The starting design was a 123-residue nanobody (VHH) set against a largely helical face of a bacterial ABM domain-containing protein, which it met with all three CDR loops and part of its framework. All structures and outcomes here came from computational prediction and may not reflect real binding.

Target: MLLQIYFKVSDENGRAFEEMFRDVYVPAMQVQEGYIGSRLLRLFSPEMHSEISARNTEFNYQMNLVFDTEENRRNWAASDEHSVAFPKAQALAEDVAWRAYDVAEEDSFK

Starting design: QVQLVETGGGLVQAGGSLRLSCVASGGTFSDYRFGWFRQAPGKERDFVAGIARDGRATYYQDSVKGRFTISRDNAKNTVYLQMNSLKPEDTAVYYCKARKGGTKYSDELAIVWGRGTLVTVSS

Backbone model:
């Protein structure tokens, strides 16, 4: 399964947010049952979005978290490590939202 | 259910070291992930460190990172907390916590606490 978490982060906090993901959020997930992997994504500039006809958003950062099951993702969300890590992510953001997905199909070209 | 007993607490001078042990019995040790918590007088119980079921990944509260090491020995059914460079602010009752893997997040019966062991760090 995939959880997408959207963050609105000020330019001032951008570097700190990226460092927090690497140093705080990733280690907290690595001790969890069923954790597969994650990515932190930075949104392209509005100019780049216009060039590709992409829809704009105020969420300039996105975490993609992959767990083997939704139950294990919920175990992560309820974990002690999450209770330490998530407030640190929130403190660097002005807004947070999320969506969860089943992976319907997957391809790894290589 | 697993039962947890912490040992190795005591009085130590600042800058000293102490090793806590948490012995698990009455269950399958490898089914559990473990953590250490501490409670200072007049404060809430705080997370200290966690270890994955397979022992490959660990996580630490910022205030103890680089000074404390959590480990597990499946042959001895024991979780350890090696505490180095101890400070007076590390004074607390230390608790071992176990959570059974493959359980629902809402299953409070999957969680077990030890009775705690007192660590006192004198200046």
């Amino acid at each position: 399964m995939l959880l997408q978490i959207y963050f609105k982060v000020s330019d001032e906090n951008g570097r700190a947010f990226e460092e927090m993901f690497r140093d705080v959020y990733v280690p907290a997930m690595q001790v969890q049952e069923g954790y597969i992997g994650s990515r932190l994504l930075r949104l392209f500039s509005p100019e780049m979005h216009s060039e590709i006809s992409a829809r704009n958003t105020e969420f300039n950062y996105q975490m993609n978290l992959v767990f083997d099951t939704e139950e294990n993702r919920r175990n992560w969300a309820a974990s002690d490590e999450h209770s330490v890590a998530f407030p640190k992510a929130q403190a660097l953001a002005e807004d947070v939202a999320w969506r969860a997905y089943d992976v319907a199909e997957e391809d790894s070209f290589k | 259910q697993v039962q947890l007993v912490e040992t190795g607490g005591g009085l130590v001078q600042a800058g000293g070291s102490l090793r806590l042990s948490c012995v698990a019995s009455g269950g399958t040790f490898s089914d559990y992930r473990f953590g250490w918590f501490r409670q200072a007088p007049g404060k809430e119980r705080d997370f200290v460190a966690g270890i994955a079921r397979d022992g490959r990944a660990t996580y630490y509260q910022d205030s103890v990172k680089g000074r404390f090491t959590i480990s597990r020995d499946n042959a001895k059914n024991t979780v350890y907390l090696q505490m180095n460079s101890l400070k007076p602010e590390d004074t607390a009752v230390y608790y071992c916590k176990a959570r059974k893997g493959g359980t629902k997040y809402s299953d409070e019966l999957a969680i077990v606490w030890g009775r705690g062991t007192l660590v006192t760090v004198s200046s």

Residues are numbered sequentially along each chain, not by an antibody scheme. The binder's Arg33 (CDR1) and its CDR2 gathered around target Val31, while its CDR3 lay along the target helix from Glu71 to Ala78. Framework residues Phe37 and Phe47 rested on target Asp80, with Phe47 also covering Glu81 and Val84. Salt bridges joined binder Arg33, Arg53, Asp62 and Lys97 to target Glu81, Glu33, Lys88 and Asp80, respectively.

The first round made two replacements in the binder's CDR2, p.Ala57Trp + p.Tyr59His. Ala57 had touched target Gln30 and Val31, and Tyr59 had lain across target Pro27, Ala28, Val31, Glu81 and Val84. With this pair, the binder was predicted to bind far less avidly, and the starting design remained the working design. No reliable pose emerged. Tryptophan may have been too bulky, or histidine too small and polar for a mostly nonpolar patch, but the two effects could not be separated.

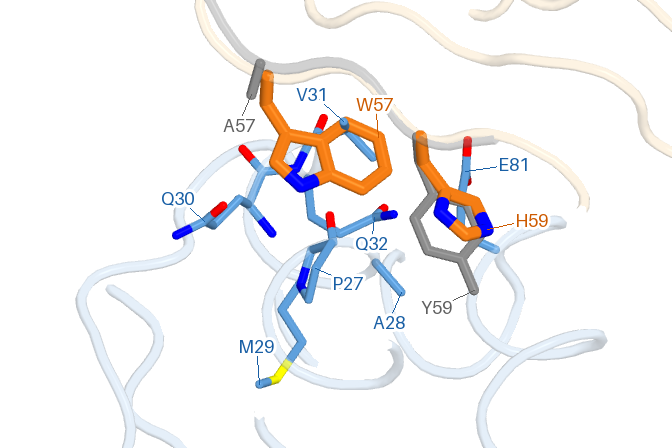
The p.Ala57Trp + p.Tyr59His variant laid onto the earlier pose near target Pro27, Gln30, Val31 and Glu81, with old side chains gray, new ones orange and target residues blue. Each close-up shows one of several predicted models, with close polar atoms joined by dashes; only those that persist from model to model count as bonds in the text.

Next came p.Thr103Val + p.Ser106Thr in CDR3. Thr103 had a backbone hydrogen bond to target Asn75, and Ser106 had no lasting contact. Predicted affinity was essentially unaltered, and the pair was not kept. Val103 made the same bond, as suits an interaction that uses the main chain, and Thr106 stayed clear of the target. Elsewhere, binder Arg33 lost its hydrogen bond to the backbone of target Val31.

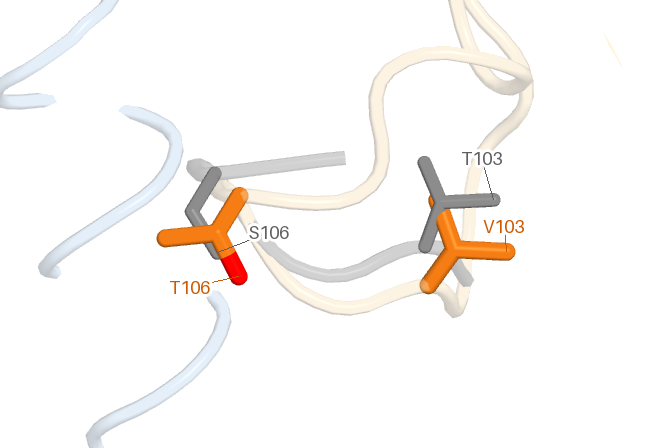
The p.Thr103Val + p.Ser106Thr replacements, with no target residue near enough to draw.

The replacement p.Lys104Tyr changed a CDR3 residue that had rested against target Glu71. The working design was expected to remain much the better binder, as the variant could not be placed on the target with confidence. A flexible, positive side chain probably suited the neighborhood of this glutamate better than a rigid, neutral ring.

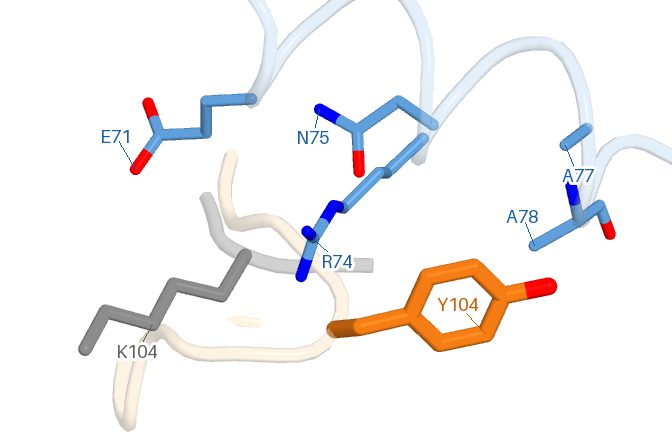
The p.Lys104Tyr replacement beside target Glu71, Arg74 and Asn75.

In p.Gly50Arg + p.Gly102Val, two glycines gained side chains. Gly50 in CDR2 had only grazed target Val31 and Glu81, and Gly102 in CDR3 had no regular partner. The variant was predicted to bind much more weakly and was dropped. It had no dependable pose. Arginine may have found too little room at position 50 despite the nearby acidic residues, although the valine could also have disturbed CDR3.

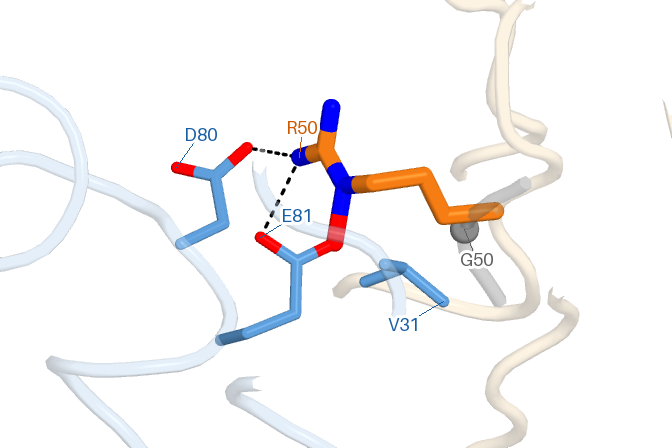
The p.Gly50Arg replacement near target Val31, Asp80 and Glu81.

The next round tried p.Tyr105Leu. This CDR3 tyrosine had leaned on target Arg74, Asn75 and Ala78 and formed a backbone hydrogen bond to Asn75. Afterward the modelled binder held more loosely, so the tyrosine stayed. Leucine touched only Asn75, and the hydrogen bond was gone. A broad ring apparently covered this helix surface better than a shorter, branched side chain.

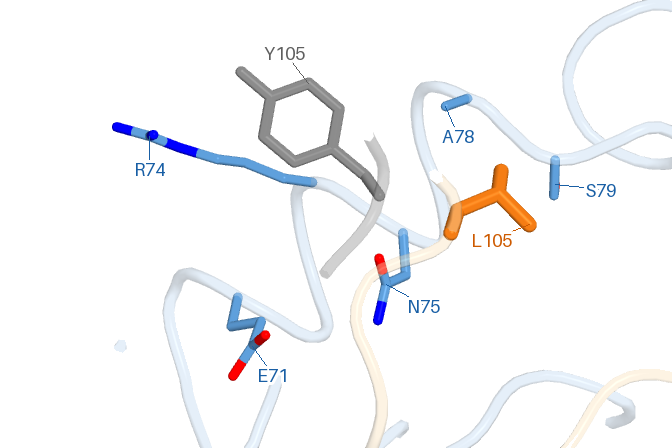
The p.Tyr105Leu replacement against target Arg74, Asn75 and Ala78.

The replacement p.Thr58Ile altered a CDR2 residue that had just brushed target Pro27 and Val31. With it, the binder was expected to bind less avidly, and it was set aside. Isoleucine made the same marginal contacts, while binder Arg53 stopped packing against target Glu33. The added nonpolar bulk gained nothing and may have shifted the loop.

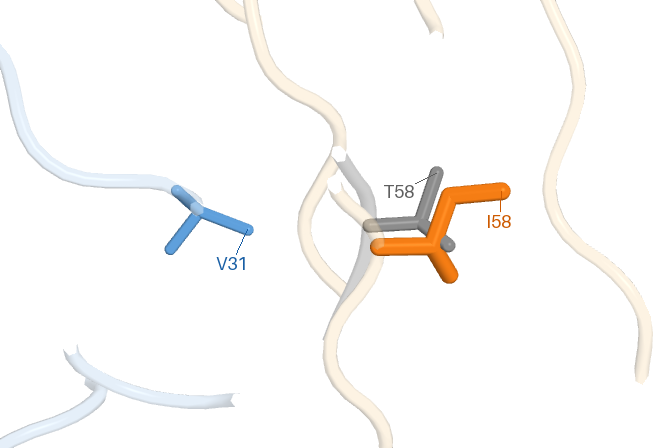
The p.Thr58Ile replacement near target Val31.

The pair p.Ala52Phe + p.Thr58Val returned to that threonine at the edge of the interface and also enlarged Ala52, which had sat directly against target Val31. Predicted affinity was severely compromised, and neither change was retained. The model found no convincing arrangement for the complex. A phenyl ring may not have fitted where a methyl group already met the target, though the loss of Thr58 could have contributed.

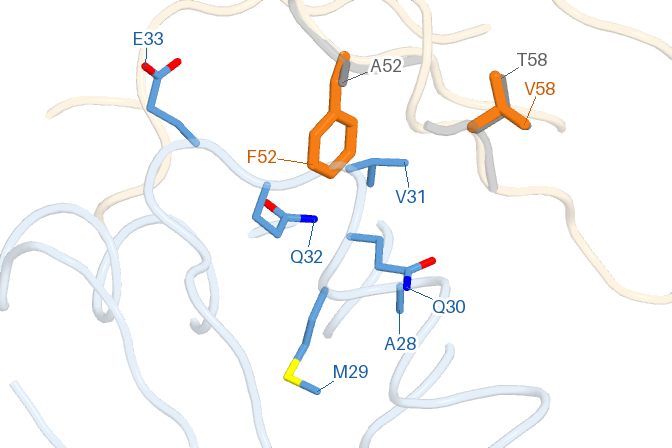
The p.Ala52Phe + p.Thr58Val variant laid onto the earlier pose near target Gln30, Val31 and Glu33.

CDR1 was changed with p.Arg33Phe. The arginine had packed against target Val31, hydrogen-bonded to its backbone and to target Gln32, and formed the salt bridge with target Glu81. The prediction left the working design as by far the better binder and gave the variant no trustworthy pose. Phenylalanine offered bulk but neither charge nor hydrogen-bond donors, which this site probably needed.

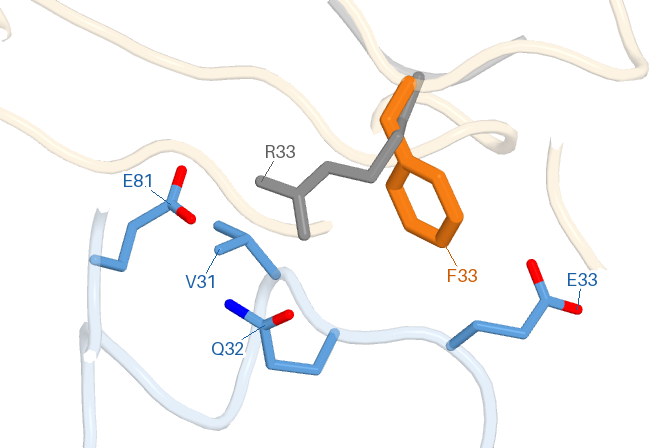
The p.Arg33Phe variant laid onto the earlier pose near target Val31, Gln32 and Glu81.

A small polar residue took the same position in p.Arg33Ser, again removing the link to target Val31, Gln32 and Glu81. Binding was computed to be much weaker, and arginine was kept. Again no pose was credible. Serine can form hydrogen bonds, but it is uncharged and was presumably too short to span these partners.

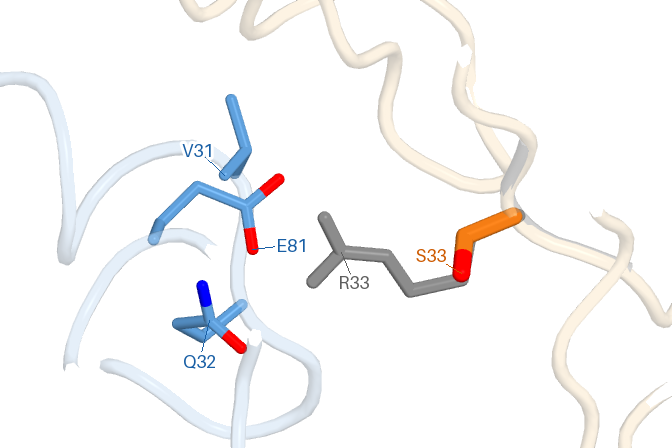
The p.Arg33Ser variant laid onto the earlier pose near target Val31, Gln32 and Glu81.

The replacement p.Tyr59Ser removed the CDR2 ring that had stretched from target Pro27, Ala28 and Val31 to Glu81 and Val84. The binder was then predicted to hold more loosely, and the change was discarded. Serine reached only Val31. Binder Phe47 also lost its packing against target Asp80, as did binder Arg53 against target Glu33, suggesting that the ring helped seat the wider interface.

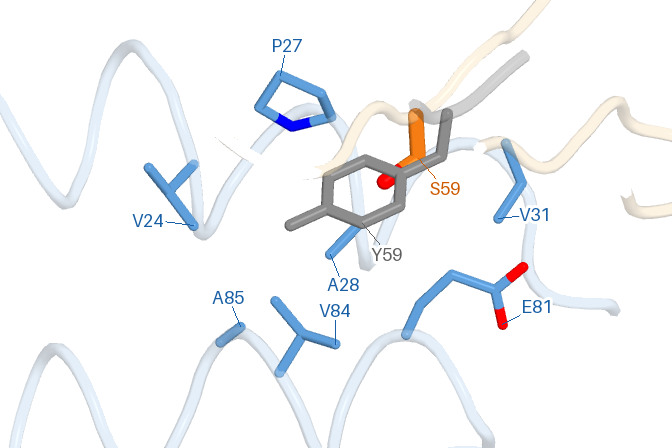
The p.Tyr59Ser replacement facing target Pro27, Ala28, Val31, Glu81 and Val84.

The round with p.Arg99Asn + p.Gly102Ser changed two CDR3 residues, neither of which had been in consistent contact with the target. With these, the modelled binder bound far less avidly, and they were not adopted. No firm pose was obtained. The earlier contacts did not explain this, although a change in loop shape or the loss of positive charge was possible.

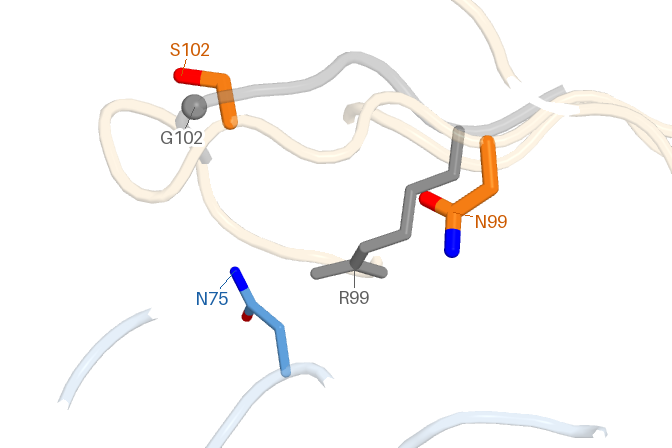
The p.Arg99Asn + p.Gly102Ser replacements near target Asn75.

In p.Ala57Tyr, a ring replaced the CDR2 methyl group that had touched target Gln30 and Val31. Predicted affinity improved, and this variant became the working design. Tyr57 kept the same partners and probably covered more of their surface. Position 57 therefore had room for an aromatic residue, so bulk there was not necessarily the fault in the first round.

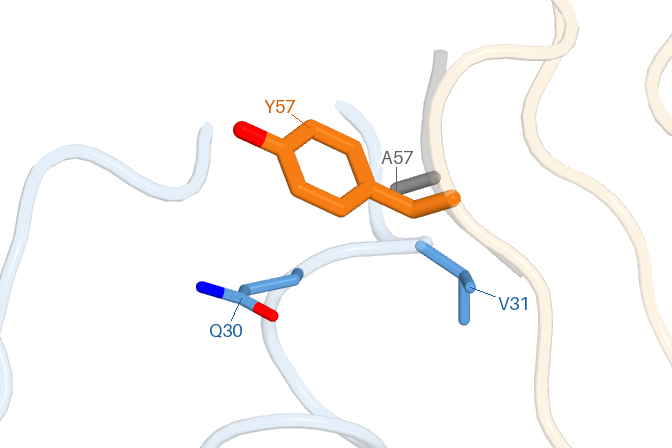
The p.Ala57Tyr replacement against target Gln30 and Val31.

On that background, p.Arg33Asp reversed the charge of the CDR1 residue that had engaged target Val31, Gln32 and Glu81. The working design was expected to stay far ahead as a binder, and the variant had no well-defined pose. Aspartate would likely repel Glu81 and could not donate a hydrogen bond to the Val31 backbone. Together with the phenylalanine and serine results, this pointed to a need for length, donors and positive charge.

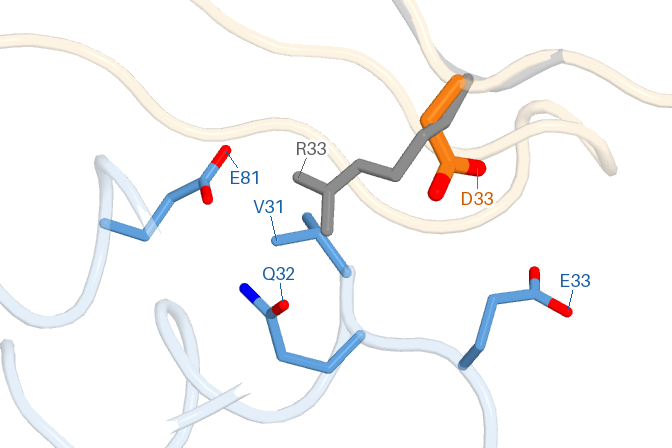
The p.Arg33Asp variant laid onto the earlier pose near target Val31, Glu33 and Glu81.

The replacement p.Tyr57Pro exchanged the new CDR2 ring, which had lain on target Gln30 and Val31. The variant was predicted to bind much more weakly and was rejected. It could not be positioned reliably. Since even alanine had supported a pose, lost bulk seemed an incomplete explanation, and proline's constrained backbone and missing amide hydrogen may have distorted the loop.

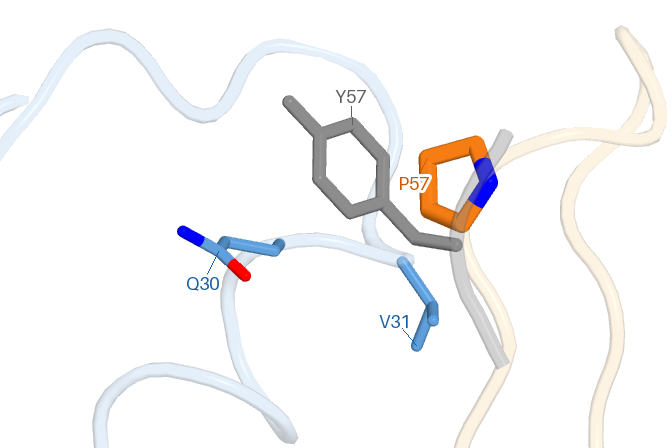
The p.Tyr57Pro replacement beside target Gln30 and Val31.

An aliphatic side chain came next with p.Tyr59Leu, where the tyrosine had bridged the target helices bearing Pro27 and Val84. After this change the computed binding was far looser, and Tyr59 stayed. The complex had no settled pose. Hydrophobic character alone seemed insufficient, perhaps because a flat ring fitted the patch better, though the contacts did not show why leucine fared worse than serine had.

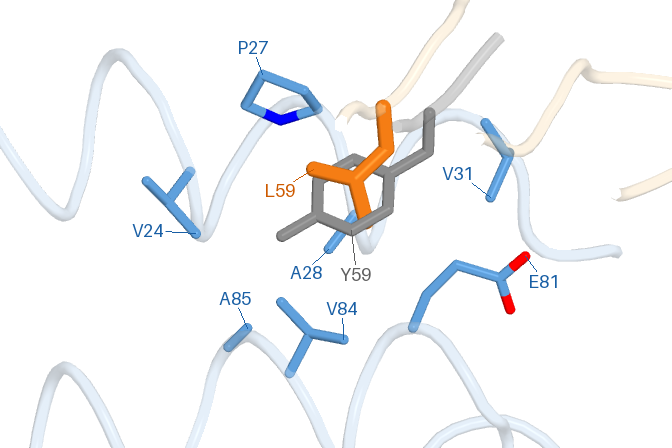
The p.Tyr59Leu replacement facing target Pro27, Ala28, Glu81 and Val84.

The replacement p.Gly102Tyr put a large side chain at a CDR3 position that had no stable target contact. With it, the binder was predicted to bind more avidly, and it joined Tyr57 in the working design. Tyr102 packed against target Arg74 and Asn75 and made a backbone hydrogen bond to Asn75. Binder Thr103 and Tyr105 gave up their bonds to that residue, and Tyr105 no longer packed against it.

Nearby, binder Lys97 added packing against target Asp80, while binder Arg99 gained a salt bridge to Asp80 and a hydrogen bond to the backbone of target Ala78. The loop appeared to have resettled, so the benefit probably extended beyond the ring itself. Valine and serine at position 102 had been tried only alongside other replacements, leaving their own effects unknown.

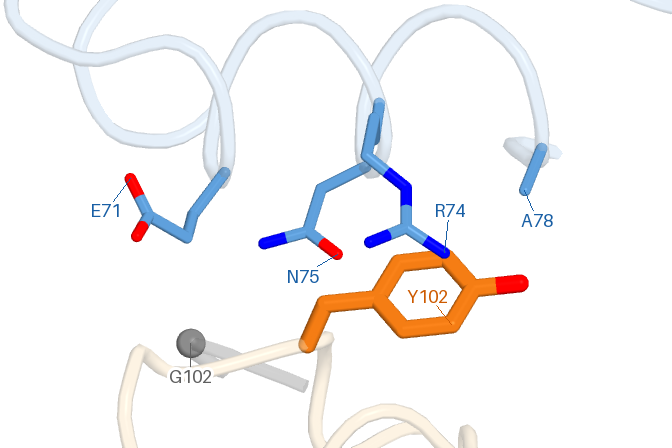
The p.Gly102Tyr replacement near target Arg74, Asn75 and Ala78, with the old binder laid onto the new pose.

The following round combined p.Tyr59Phe + p.Ala110Thr. By then Tyr59 had a hydrogen bond to the backbone of target Val24 and packed against target Pro27, Ala28, Glu81 and Val84, whereas Ala110 in CDR3 had no persistent contact. Predicted affinity improved, and both replacements entered the working design. Phe59 kept that packing and exchanged the hydrogen bond for packing against Val24, while Thr110 remained off the interface. A purely nonpolar ring may have suited the patch better, but neither replacement was tested alone.

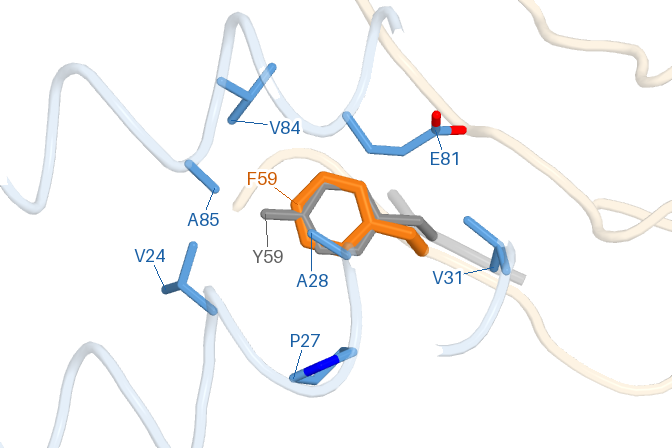
The p.Tyr59Phe replacement among target Val24, Pro27, Ala28, Glu81 and Val84.

In p.Gly101Asn, a polar side chain was added where CDR3 had only skimmed target Asn75. The variant was expected to roughly match the working design as a binder and was not taken forward. Asn101 packed against Asn75, but binder Tyr102 traded its packing on target Arg74 and Asn75 for Glu71, and binder Arg33 lost its hydrogen bond to target Gln32. The gains and losses seemed to cancel.

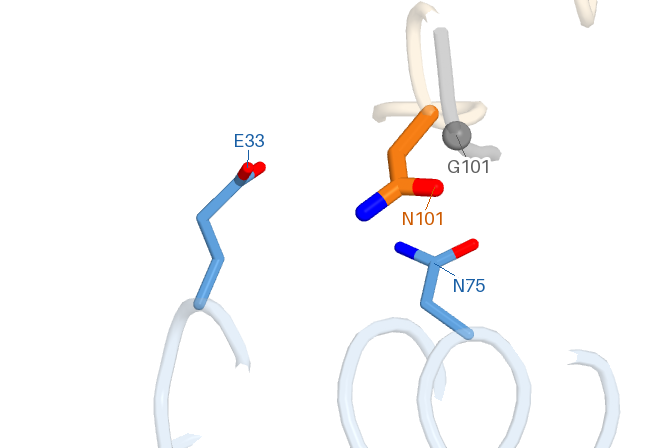
The p.Gly101Asn replacement with target Glu33 and Asn75.

The replacement p.Phe59Gly removed the CDR2 side chain that had covered target Val24, Pro27, Ala28, Glu81 and Val84. Predicted binding was much weaker, and Phe59 was retained. No pose could be assigned with confidence. Glycine presumably left the patch uncovered and made the loop more flexible, consistent with the poor showing of the other nonaromatic residues here.

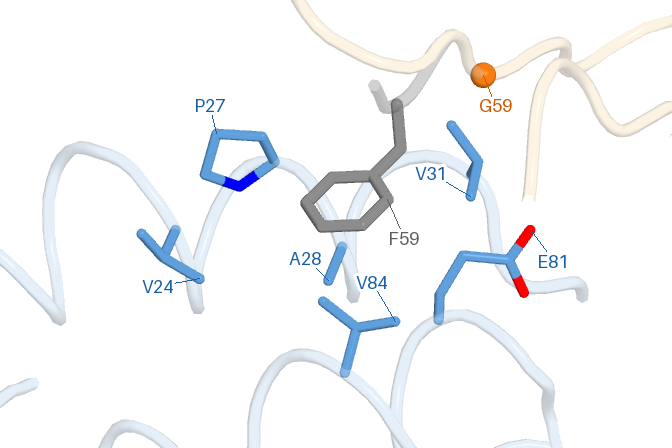
The p.Phe59Gly replacement facing target Val24, Pro27, Ala28, Glu81 and Val84.

The best design overall carried p.Ala57Tyr + p.Tyr59Phe + p.Gly102Tyr + p.Ala110Thr. It was predicted to bind far better than the starting design, with a confidently modelled interface.

Final design: QVQLVETGGGLVQAGGSLRLSCVASGGTFSDYRFGWFRQAPGKERDFVAGIARDGRYTFYQDSVKGRFTISRDNAKNTVYLQMNSLKPEDTAVYYCKARKGYTKYSDELTIVWGRGTLVTVSS

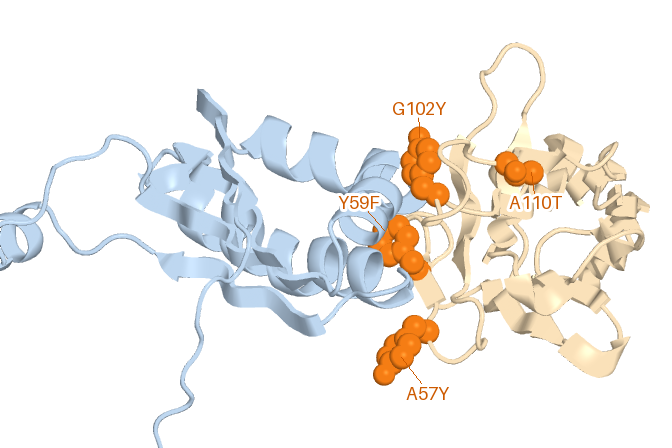
The whole final complex, with the target pale blue, the binder pale orange and side chains that differ from the start as orange spheres.

Against this target, the predictions favored aromatic rings at three binder positions: tyrosine at 57 over target Gln30 and Val31, phenylalanine or tyrosine at 59 across the patch from target Val24 to Ala28 and the neighboring Val84, and tyrosine at 102 against target Arg74 and Asn75. They also favored keeping binder Arg33, whose long, positive side chain tied together target Val31, Gln32 and Glu81. The final model was further supported by binder Lys97 and Arg99 at target Asp80, binder Arg53 at target Glu33, binder Asp62 at target Lys88, and the framework rings Phe37 and Phe47, though none of these was tested singly.

The predictions argued against removing the binder's Arg33, placing proline at 57 or a nonaromatic residue at 59, and introducing isoleucine at 58. On the starting design they also disfavored tyrosine at 104 and leucine at 105. Small residues at binder positions 50 and 52, close to target Val31, looked the safer choice, although larger ones were tried only in pairs with other replacements.